Replacements in an antibody Fv against a streptococcal cytoplasmic protein

The target was a cytoplasmic protein from Streptococcus, or possibly one domain of it: MEIKDLVLKNDILKDLVYLGQLETLSNFNGEKGQFQVHQVTDRKGMIFHVVTKASADLFEMKSAIELVNPVFFVDERYGASMTPALNVQAEKIVKK

The starting Fv, numbered sequentially along its heavy (H:) and light (L:) chains, was: VH: QVQLQESGPGLVKPSQTLSLTCSFSGFSFSTRYMGIGWIRQPSGKGLEWLAYIRMDDVKEYNPSLKSRLTISKDTSKNQVSLKITSVTAADTAVYFCARVDPLVSDYWGQGTLVTVSS VL: DIQMTQSTSSLSASVGDRVTITCRASQRIDNELAWYQQKPGKAVKLLIYYASNLQSGVPSRFSGSGSGTDYTLTISSLQQEDFATYFCQQFYSTSYTFGQGTKLEIK

In silico complex, binder last:
């Protein structure tokens, strides 16, 4: 099963809350620009590291959010360590 | 490398104000959600959360102590301060500061002992 | 305030043992719990966040589990350096309360 297939079965991305921003990146997936890495949770033990293009949007900690066009990806830099976080690229994060 | 160091008066008399400073290095407030918190531990006892302050100046205080606590930051000096007014012997403890990022205290200082005694 | 109860204040064990430390919240906290290690003369160390996520640099013999109100920290094969006091903390509510601690001692 490839990571892109997980988007089609995305019940785990349904009830998400925002935890905060971890870092900004000037380069992601070969594209130069400004990107933000966000931490979100399903409140069931999963942590997601979500990469989006940078925006001025502000999210309150623990507020309900949704991901727009999320795609799972594998990259040891952004969730690999010893932590069972899942990496997601999303077009943006919106308030639910 | 992330480092935090508490400094305080060591000894404070009852009814006076206890002032503590957390000096940190090896990081800056990189996001609005990052902050510094204060925790204390009386000798042989458990940990008690006191207060924290975020980069965006959001402050949270232990509800049972809120009337006596003031937290503030000086970002130009990489310092966070905590004041506790009207101290009693019950405030004798080791005081720790810690980085909160975003909700979890991931790096702690070594702690500083404060004794309240006449 | 949410009370965090570690029912065992002191626990004796030998090197190589499997050790389990428990923490109970007075209400559901939705996995918003961390585990910390405290040794004399050293800074407190974060072990586990969000109930089950291992902090970077923490040995894999440490693991966390639980849900709702009941949470555990497990050390699968105890090492000499693991003798310490262990605290849980909830961050579900703004009281951010800690458990009273479990001291792990040499048997």
């Amino acid at each position: 099963m490839e990571i892109k297939d997980l988007v089609l079965k995305n019940d785990i991305l349904k009830d998400l809350v925002y935890l905060g921003q971890l870092e900004t990146l000037s380069n992601f997936n070969g594209e130069k620009g400004q990107f933000q890495v966000h931490q979100v949770t399903d409140r069931k033990g999963m942590i997601f590291h979500v990469v989006t293009k940078a925006s001025a949007d502000l999210f309150e900690m623990k507020s309900a959010i949704e991901l727009v066009n999320p795609v799972f990806f594998v990259d040891e830099r952004y969730g690999a360590s010893m932590t069972p976080a899942l990496n997601v690229q999303a077009e943006k994060i919106v308030k639910k | 490398q992330v480092q935090l160091q508490e400094s305080g008066p060591g000894l404070v008399k009852p009814s006076q104000t206890l002032s503590l400073t957390c000096s940190f290095s090896g990081f800056s407030f990189s996001t609005r959600y990052m902050g510094i918190g204060w925790i204390r531990q009386p000798s042989g006892k458990g940990l008690e959360w006191l207060a924290y302050i975020r980069m965006d100046d959001v402050k949270e205080y232990n509800p049972s102590l809120k009337s006596r606590l003031t937290i503030s930051k000086d970002t130009s000096k990489n310092q966070v301060s905590l004041k506790i007014t009207s101290v009693t012997a019950a405030d004798t403890a080791v005081y720790f500061c810690a980085r909160v990022d975003p909700l979890v205290s991931d790096y702690w200082g070594q702690g500083t002992l404060v004794t309240v005694s006449s | 305030d949410i009370q965090m109860t570690q029912s065992t204040s002191s626990l004796s064990a030998s090197v190589g043992d499997r050790v389990t430390i428990t923490c109970r919240a007075s209400q559901r906290i939705d996995n918003e719990l961390a585990w910390y290690q405290q040794k004399p003369g050293k800074a407190v160390k974060l072990l586990i966040y969000y109930a089950s996520n291992l902090q970077s640099g923490v040995p894999s013999r440490f693991s966390g589990s639980g849900s709702g109100t009941d949470y555990t920290l497990t050390i699968s094969s105890l090492q000499q350096e693991d003798f310490a006091t262990y605290f849980c903390q909830q961050f579900y509510s703004t009281s951010y309360t800690f458990g009273q601690g479990t001291k792990l001692e040499i048997k």

Every structure and outcome described here was computed, and none was measured.

Round 1 combined H:P102K/L:Y50Q and was predicted to impair binding. In the starting design, H:Pro102 in CDR-H3 lay against target Leu19, while L:Tyr50 in CDR-L2 covered target Leu19, Thr41 and Ile47. The variant could not be placed reliably on the target. Flexible polar side chains probably suited this largely hydrophobic patch poorly, though neither replacement could be blamed alone.

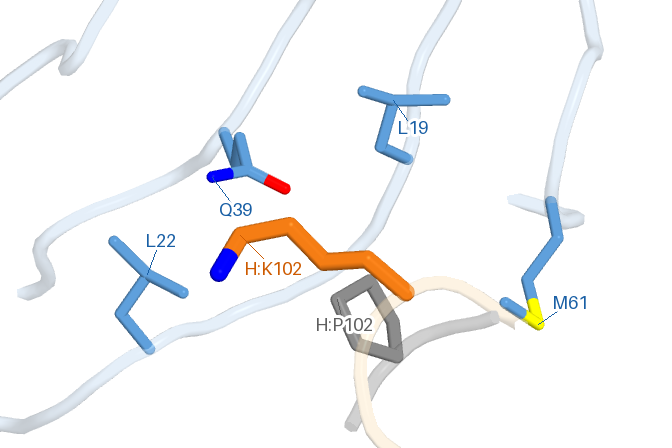
H:P102K overlaid on the parent pose, with the old side chain gray, the new one orange, and target Leu19, Leu22, Gln39 and Met61 blue. The close-ups each come from a single predicted structure, whose polar contacts are dashed; the text follows the consensus of the predictions, so the two can differ.

With H:L103Y in round 2, predicted affinity fell. H:Leu103, in CDR-H3, had rested against target Met61 and Lys62. No dependable pose emerged for the tyrosine variant, but a rigid ring with a polar tip may have fitted these side chains less well than leucine did.

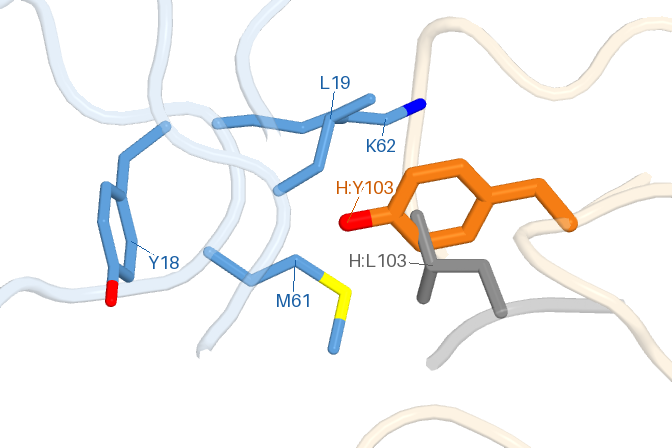
H:L103Y beside target Tyr18, Leu19, Met61 and Lys62.

Round 3 tried H:L103Y/L:Y50R, which was predicted to destabilize the complex. Besides repeating the tyrosine at H:103, it exchanged the ring over target Leu19 and Ile47 for a charged side chain. The new contacts were uncertain, and since H:L103Y had been unfavorable alone, the arginine's own effect remained unknown.

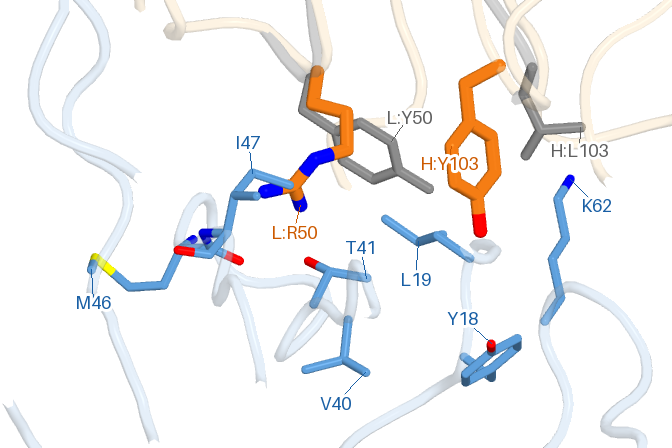
H:L103Y/L:Y50R overlaid on the parent pose, with target residues including Leu19, Thr41, Ile47 and Lys62.

L:N53D, in round 4, lowered predicted affinity. L:Asn53 in CDR-L2 had only grazed target Gly45 and Ile47, and the variant's pose was unresolved, so the contacts did not explain the loss. Aspartate does add a charge and remove a hydrogen-bond donor, either of which might have mattered.

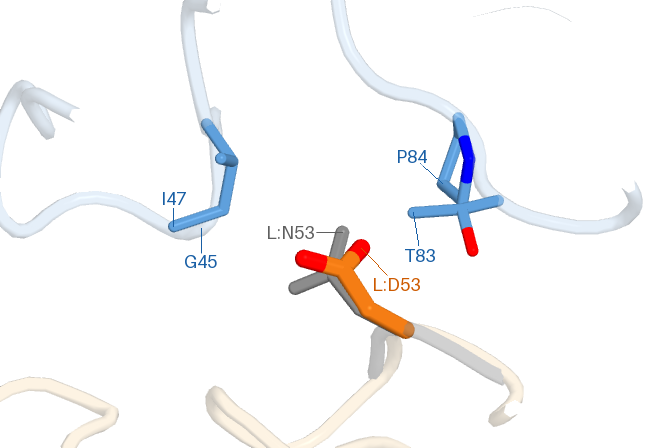
L:N53D superimposed on the parent pose near target Gly45, Ile47, Thr83 and Pro84.

In round 5, L:Y49S/L:F91G was predicted to impair binding. The framework residue L:Tyr49 had made marginal contact with target Ile47, and the backbone of L:Phe91 in CDR-L3 had hydrogen-bonded to target Lys62. Glycine can make the same backbone bond, so removing two aromatic rings may instead have loosened the support for the loops. The model was too uncertain to confirm this.

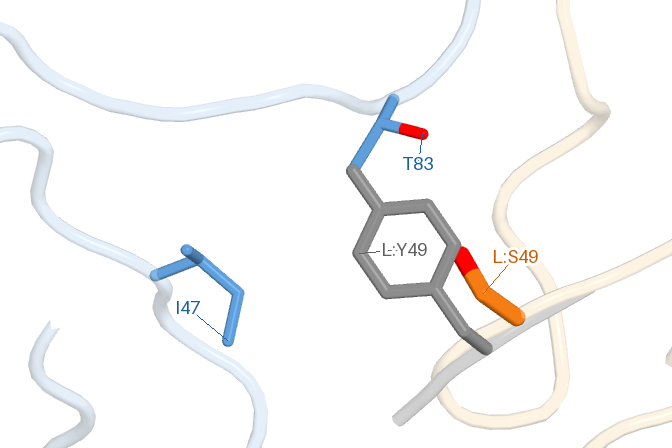
L:Y49S with target Ile47 and Thr83.

Predicted affinity fell with H:R54I/H:P102L in round 6. H:Arg54 in CDR-H2 had leaned on target Met61, and H:Pro102 on target Leu19. Both new side chains were hydrophobic, like those partners, yet the variant found no convincing placement. The loss could have come from either replacement or both.

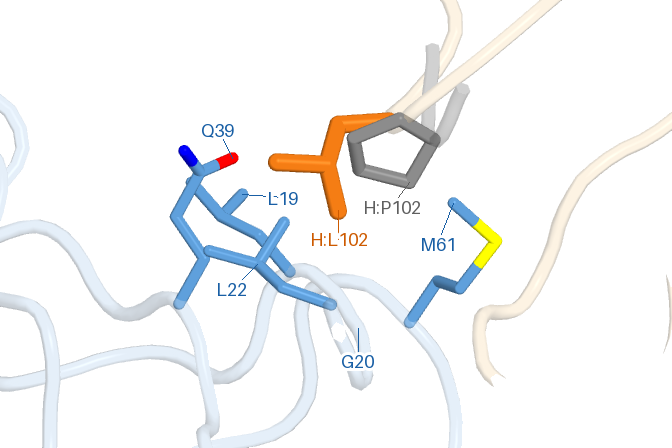
H:P102L laid onto the parent pose among target Leu19, Gly20, Leu22, Gln39 and Met61.

Round 7 tested L:Y50L alone, and it was predicted to destabilize the complex. The tyrosine had spanned target Leu19, Thr41 and Ile47, whereas the leucine's position could not be established. Hydrophobicity alone appeared insufficient here, suggesting that this strand surface favored a broad, flat ring.

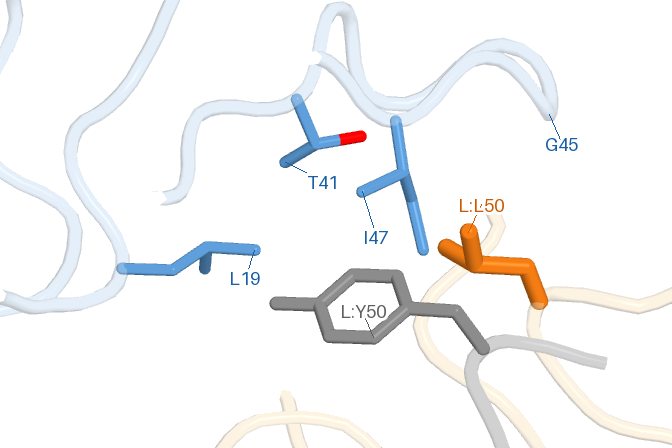
L:Y50L with target Leu19, Thr41, Gly45 and Ile47.

Round 8 combined H:T31N/L:S52I and was predicted to improve binding. In CDR-H1, H:Asn31 kept the threonine's hydrogen bond to the backbone of target Gln21, though not its packing against that residue. In CDR-L2, L:Ile52 settled against target Gly45, which the serine had scarcely reached. Glycine leaves the backbone exposed, and a larger nonpolar side chain may have covered it better.

Nearby, L:Asn53 gained a hydrogen bond to the backbone of target Gly45 and L:Asn31 gained contact with target Lys44, while L:Glu32 lost its salt bridge to target Arg43. Neither replacement could be credited separately, and both entered the parent sequence.

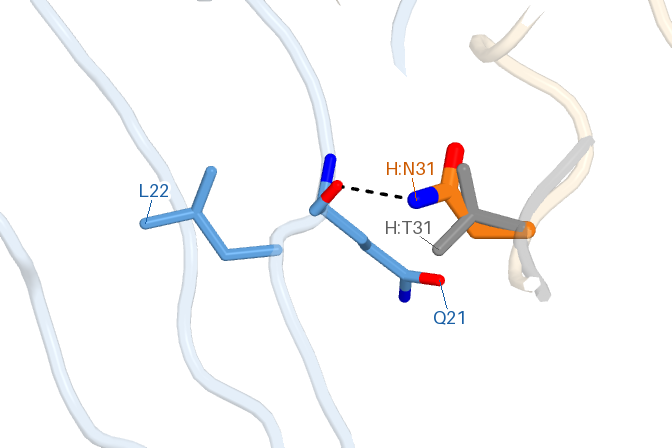
H:T31N beside target Gln21 and Leu22.

H:L103A, made on the new parent sequence in round 9, reduced predicted affinity. The leucine had contacted target Met61 and Lys62, and alanine was probably too short to do so, although its pose was unreliable. Together with the tyrosine result, this pointed to a preference for a medium-sized aliphatic side chain.

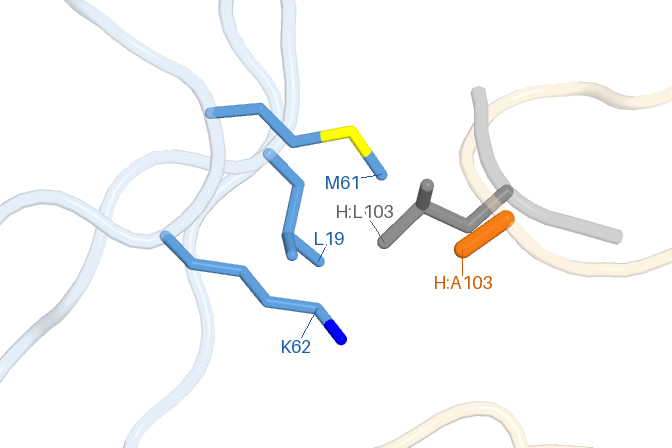
H:L103A with target Leu19, Met61 and Lys62.

In round 10, H:N31I/L:E32D was predicted to impair binding severely. H:Asn31 had hydrogen-bonded to the backbone of target Gln21, and L:Glu32 in CDR-L1 had formed a salt bridge with target Lys62. An isoleucine side chain cannot hydrogen-bond, and aspartate keeps the charge with less reach. Both interactions may therefore have suffered, but no trustworthy pose was available to show it.

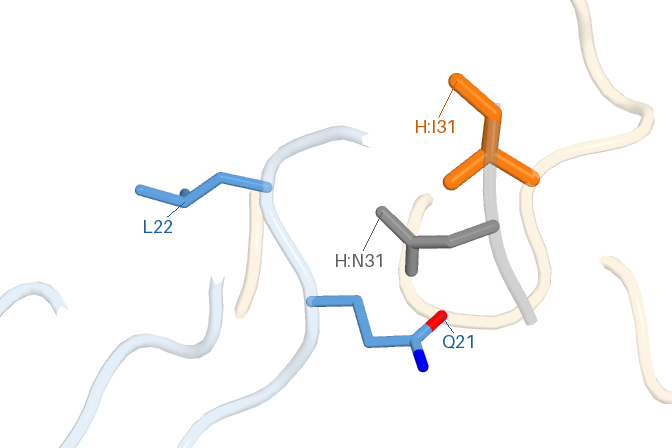
H:N31I overlaid on the parent pose next to target Gln21 and Leu22.

Round 11 paired H:N31S/L:Y50L, and predicted affinity fell sharply. The pair shortened the side chain bonded to target Gln21 and removed the ring lying on target Leu19 and Ile47, leaving the binding geometry uncertain. L:Y50L had already been unfavorable alone, but on a different parent sequence, so the larger loss could not simply be assigned to serine.

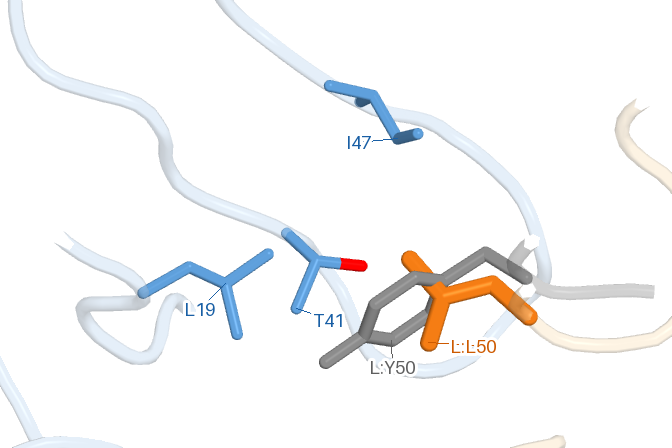
L:Y50L near target Leu19, Thr41 and Ile47.

The single replacement H:R54N in round 12 was predicted to destabilize the complex greatly. The arginine had packed against target Met61 without forming a salt bridge, which suggested that its length mattered. Asparagine may have fallen short of the methionine, though the variant could not be positioned with confidence and that contact hardly explained so large a loss.

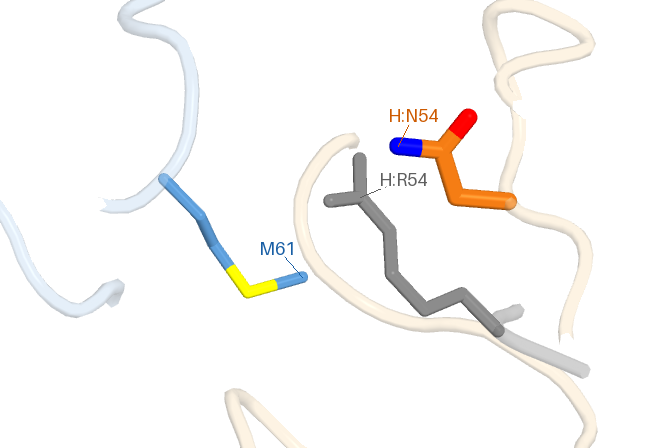
H:R54N with target Met61.

With L:N31F in round 13, predicted affinity rose. This CDR-L1 position touched target Lys44 and Gly45 both before and after, while elsewhere H:Leu103 lost its contact with target Lys62. With no new partner, the gain plausibly came from a ring covering the lysine's hydrocarbon stem and the adjoining backbone more fully. L:Phe31 was carried forward.

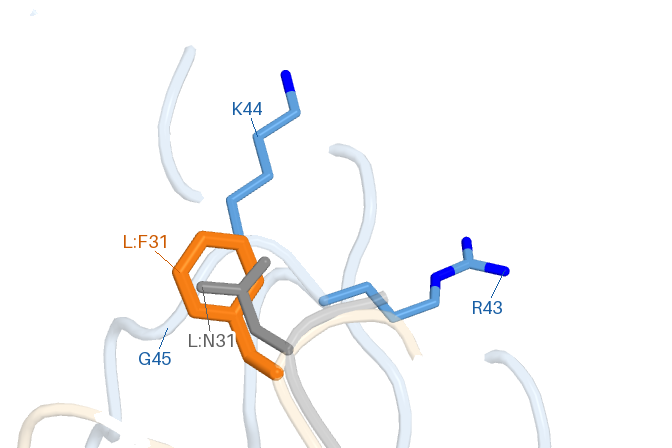
L:N31F beside target Arg43, Lys44 and Gly45.

Round 14 introduced H:R32I and left predicted affinity essentially unchanged. Arginine and isoleucine at this CDR-H1 position both rested on target Leu58, so the contact seemed to need nonpolar surface more than charge. The parent sequence kept its arginine.

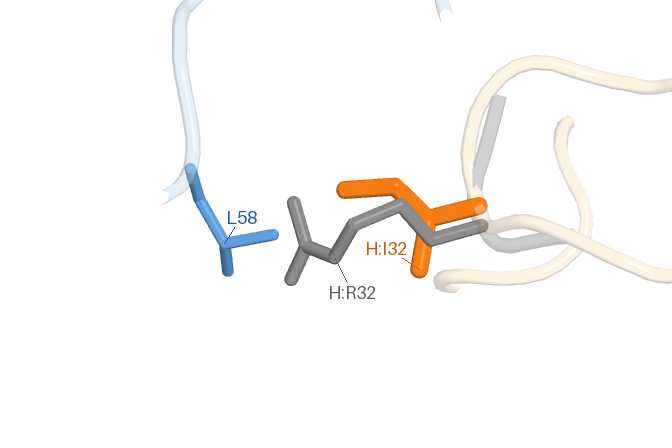
H:R32I with target Leu58.

H:P102I, in round 15, was predicted to stabilize the complex greatly and joined the parent sequence. Isoleucine preserved the proline's contact with target Leu19 and also reached target Gln39. Its branched side chain probably filled the space over these strands better, and removing proline may have let CDR-H3 adjust. Lysine and leucine had been tried here only alongside other replacements and on an earlier parent sequence, so their results did not show that isoleucine alone would fit.

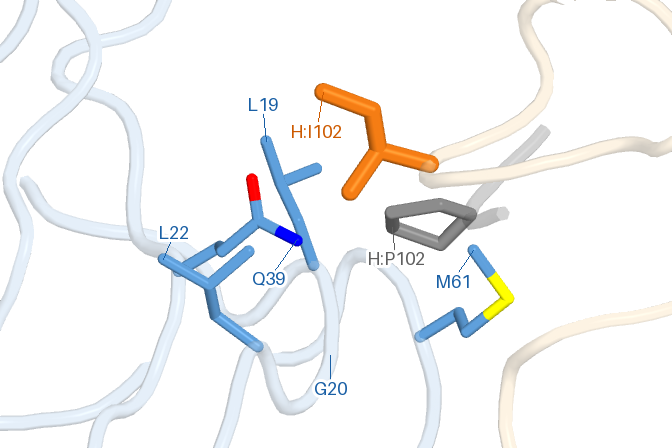
H:P102I among target Leu19, Gly20, Leu22, Gln39 and Met61.

Round 16 restored two starting residues through H:N31T/L:F31N, and predicted affinity fell. H:Thr31 packed against target Gln21 and bonded to its backbone, just as H:Asn31 did by this stage. L:Asn31 retained contact with target Lys44 and Gly45 and added a hydrogen bond to the Lys44 backbone, while H:Ser30 gained one to the backbone of target Leu22. The added bonds did not account for a loss. Removing the phenylalanine ring was the likelier cause, given round 13, and the parent sequence was retained.

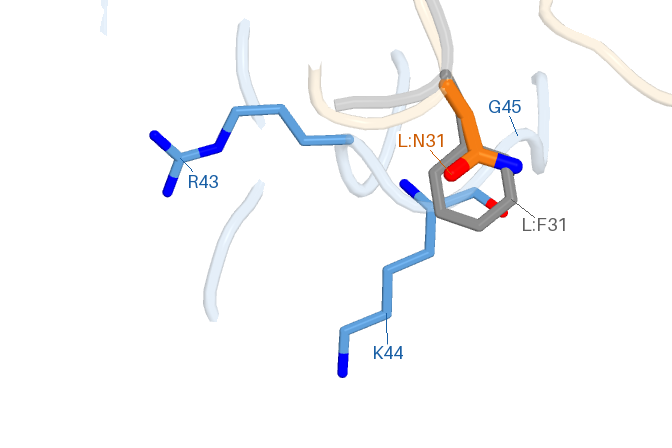
L:F31N beside target Arg43, Lys44 and Gly45.

The best design carried H:T31N/H:P102I/L:N31F/L:S52I and was predicted to bind far better than the start, with a confidently modelled interface. Its sequence was: VH: QVQLQESGPGLVKPSQTLSLTCSFSGFSFSNRYMGIGWIRQPSGKGLEWLAYIRMDDVKEYNPSLKSRLTISKDTSKNQVSLKITSVTAADTAVYFCARVDILVSDYWGQGTLVTVSS VL: DIQMTQSTSSLSASVGDRVTITCRASQRIDFELAWYQQKPGKAVKLLIYYAINLQSGVPSRFSGSGSGTDYTLTISSLQQEDFATYFCQQFYSTSYTFGQGTKLEIK

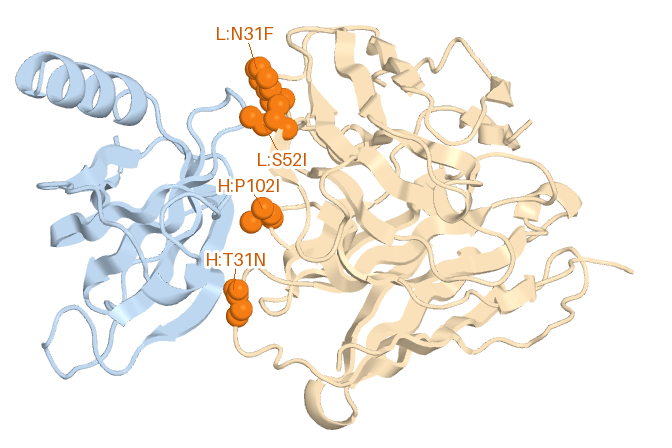
The whole final complex, with the target pale blue, the binder pale orange and the side chains that differ from the start as orange spheres.

The predictions favored well-fitted nonpolar cover of the target's strands: isoleucine at H:102 against Leu19 and Gln39, and tyrosine at L:50 across Leu19 and Ile47. Over the target's Lys44 and Gly45 loop they favored an aromatic ring at L:31, with isoleucine at L:52 supported only as part of a pair. Around target Met61 they preferred a medium aliphatic side chain at H:103 and the long arginine at H:54. H:Tyr33, which contacted target Tyr18, Gly20, Gln21, Phe59 and Met61, looked central but was never varied, whereas H:32 accepted either arginine or isoleucine.

The favored design also held target Lys62 through L:Glu32 and the backbones of L:Phe91 and L:Tyr92. Small polar side chains at H:31 and L:53 bonded to the target backbone at Gln21 and Gly45, respectively, and H:Asp101 bonded to target Gln39. The predictions argued against alanine or tyrosine at H:103, asparagine at H:54, leucine at L:50 and aspartate at L:53. On the weaker evidence of paired replacements, they also discouraged shortening L:Glu32, making H:31 nonpolar, and stripping the rings from L:49 and L:91.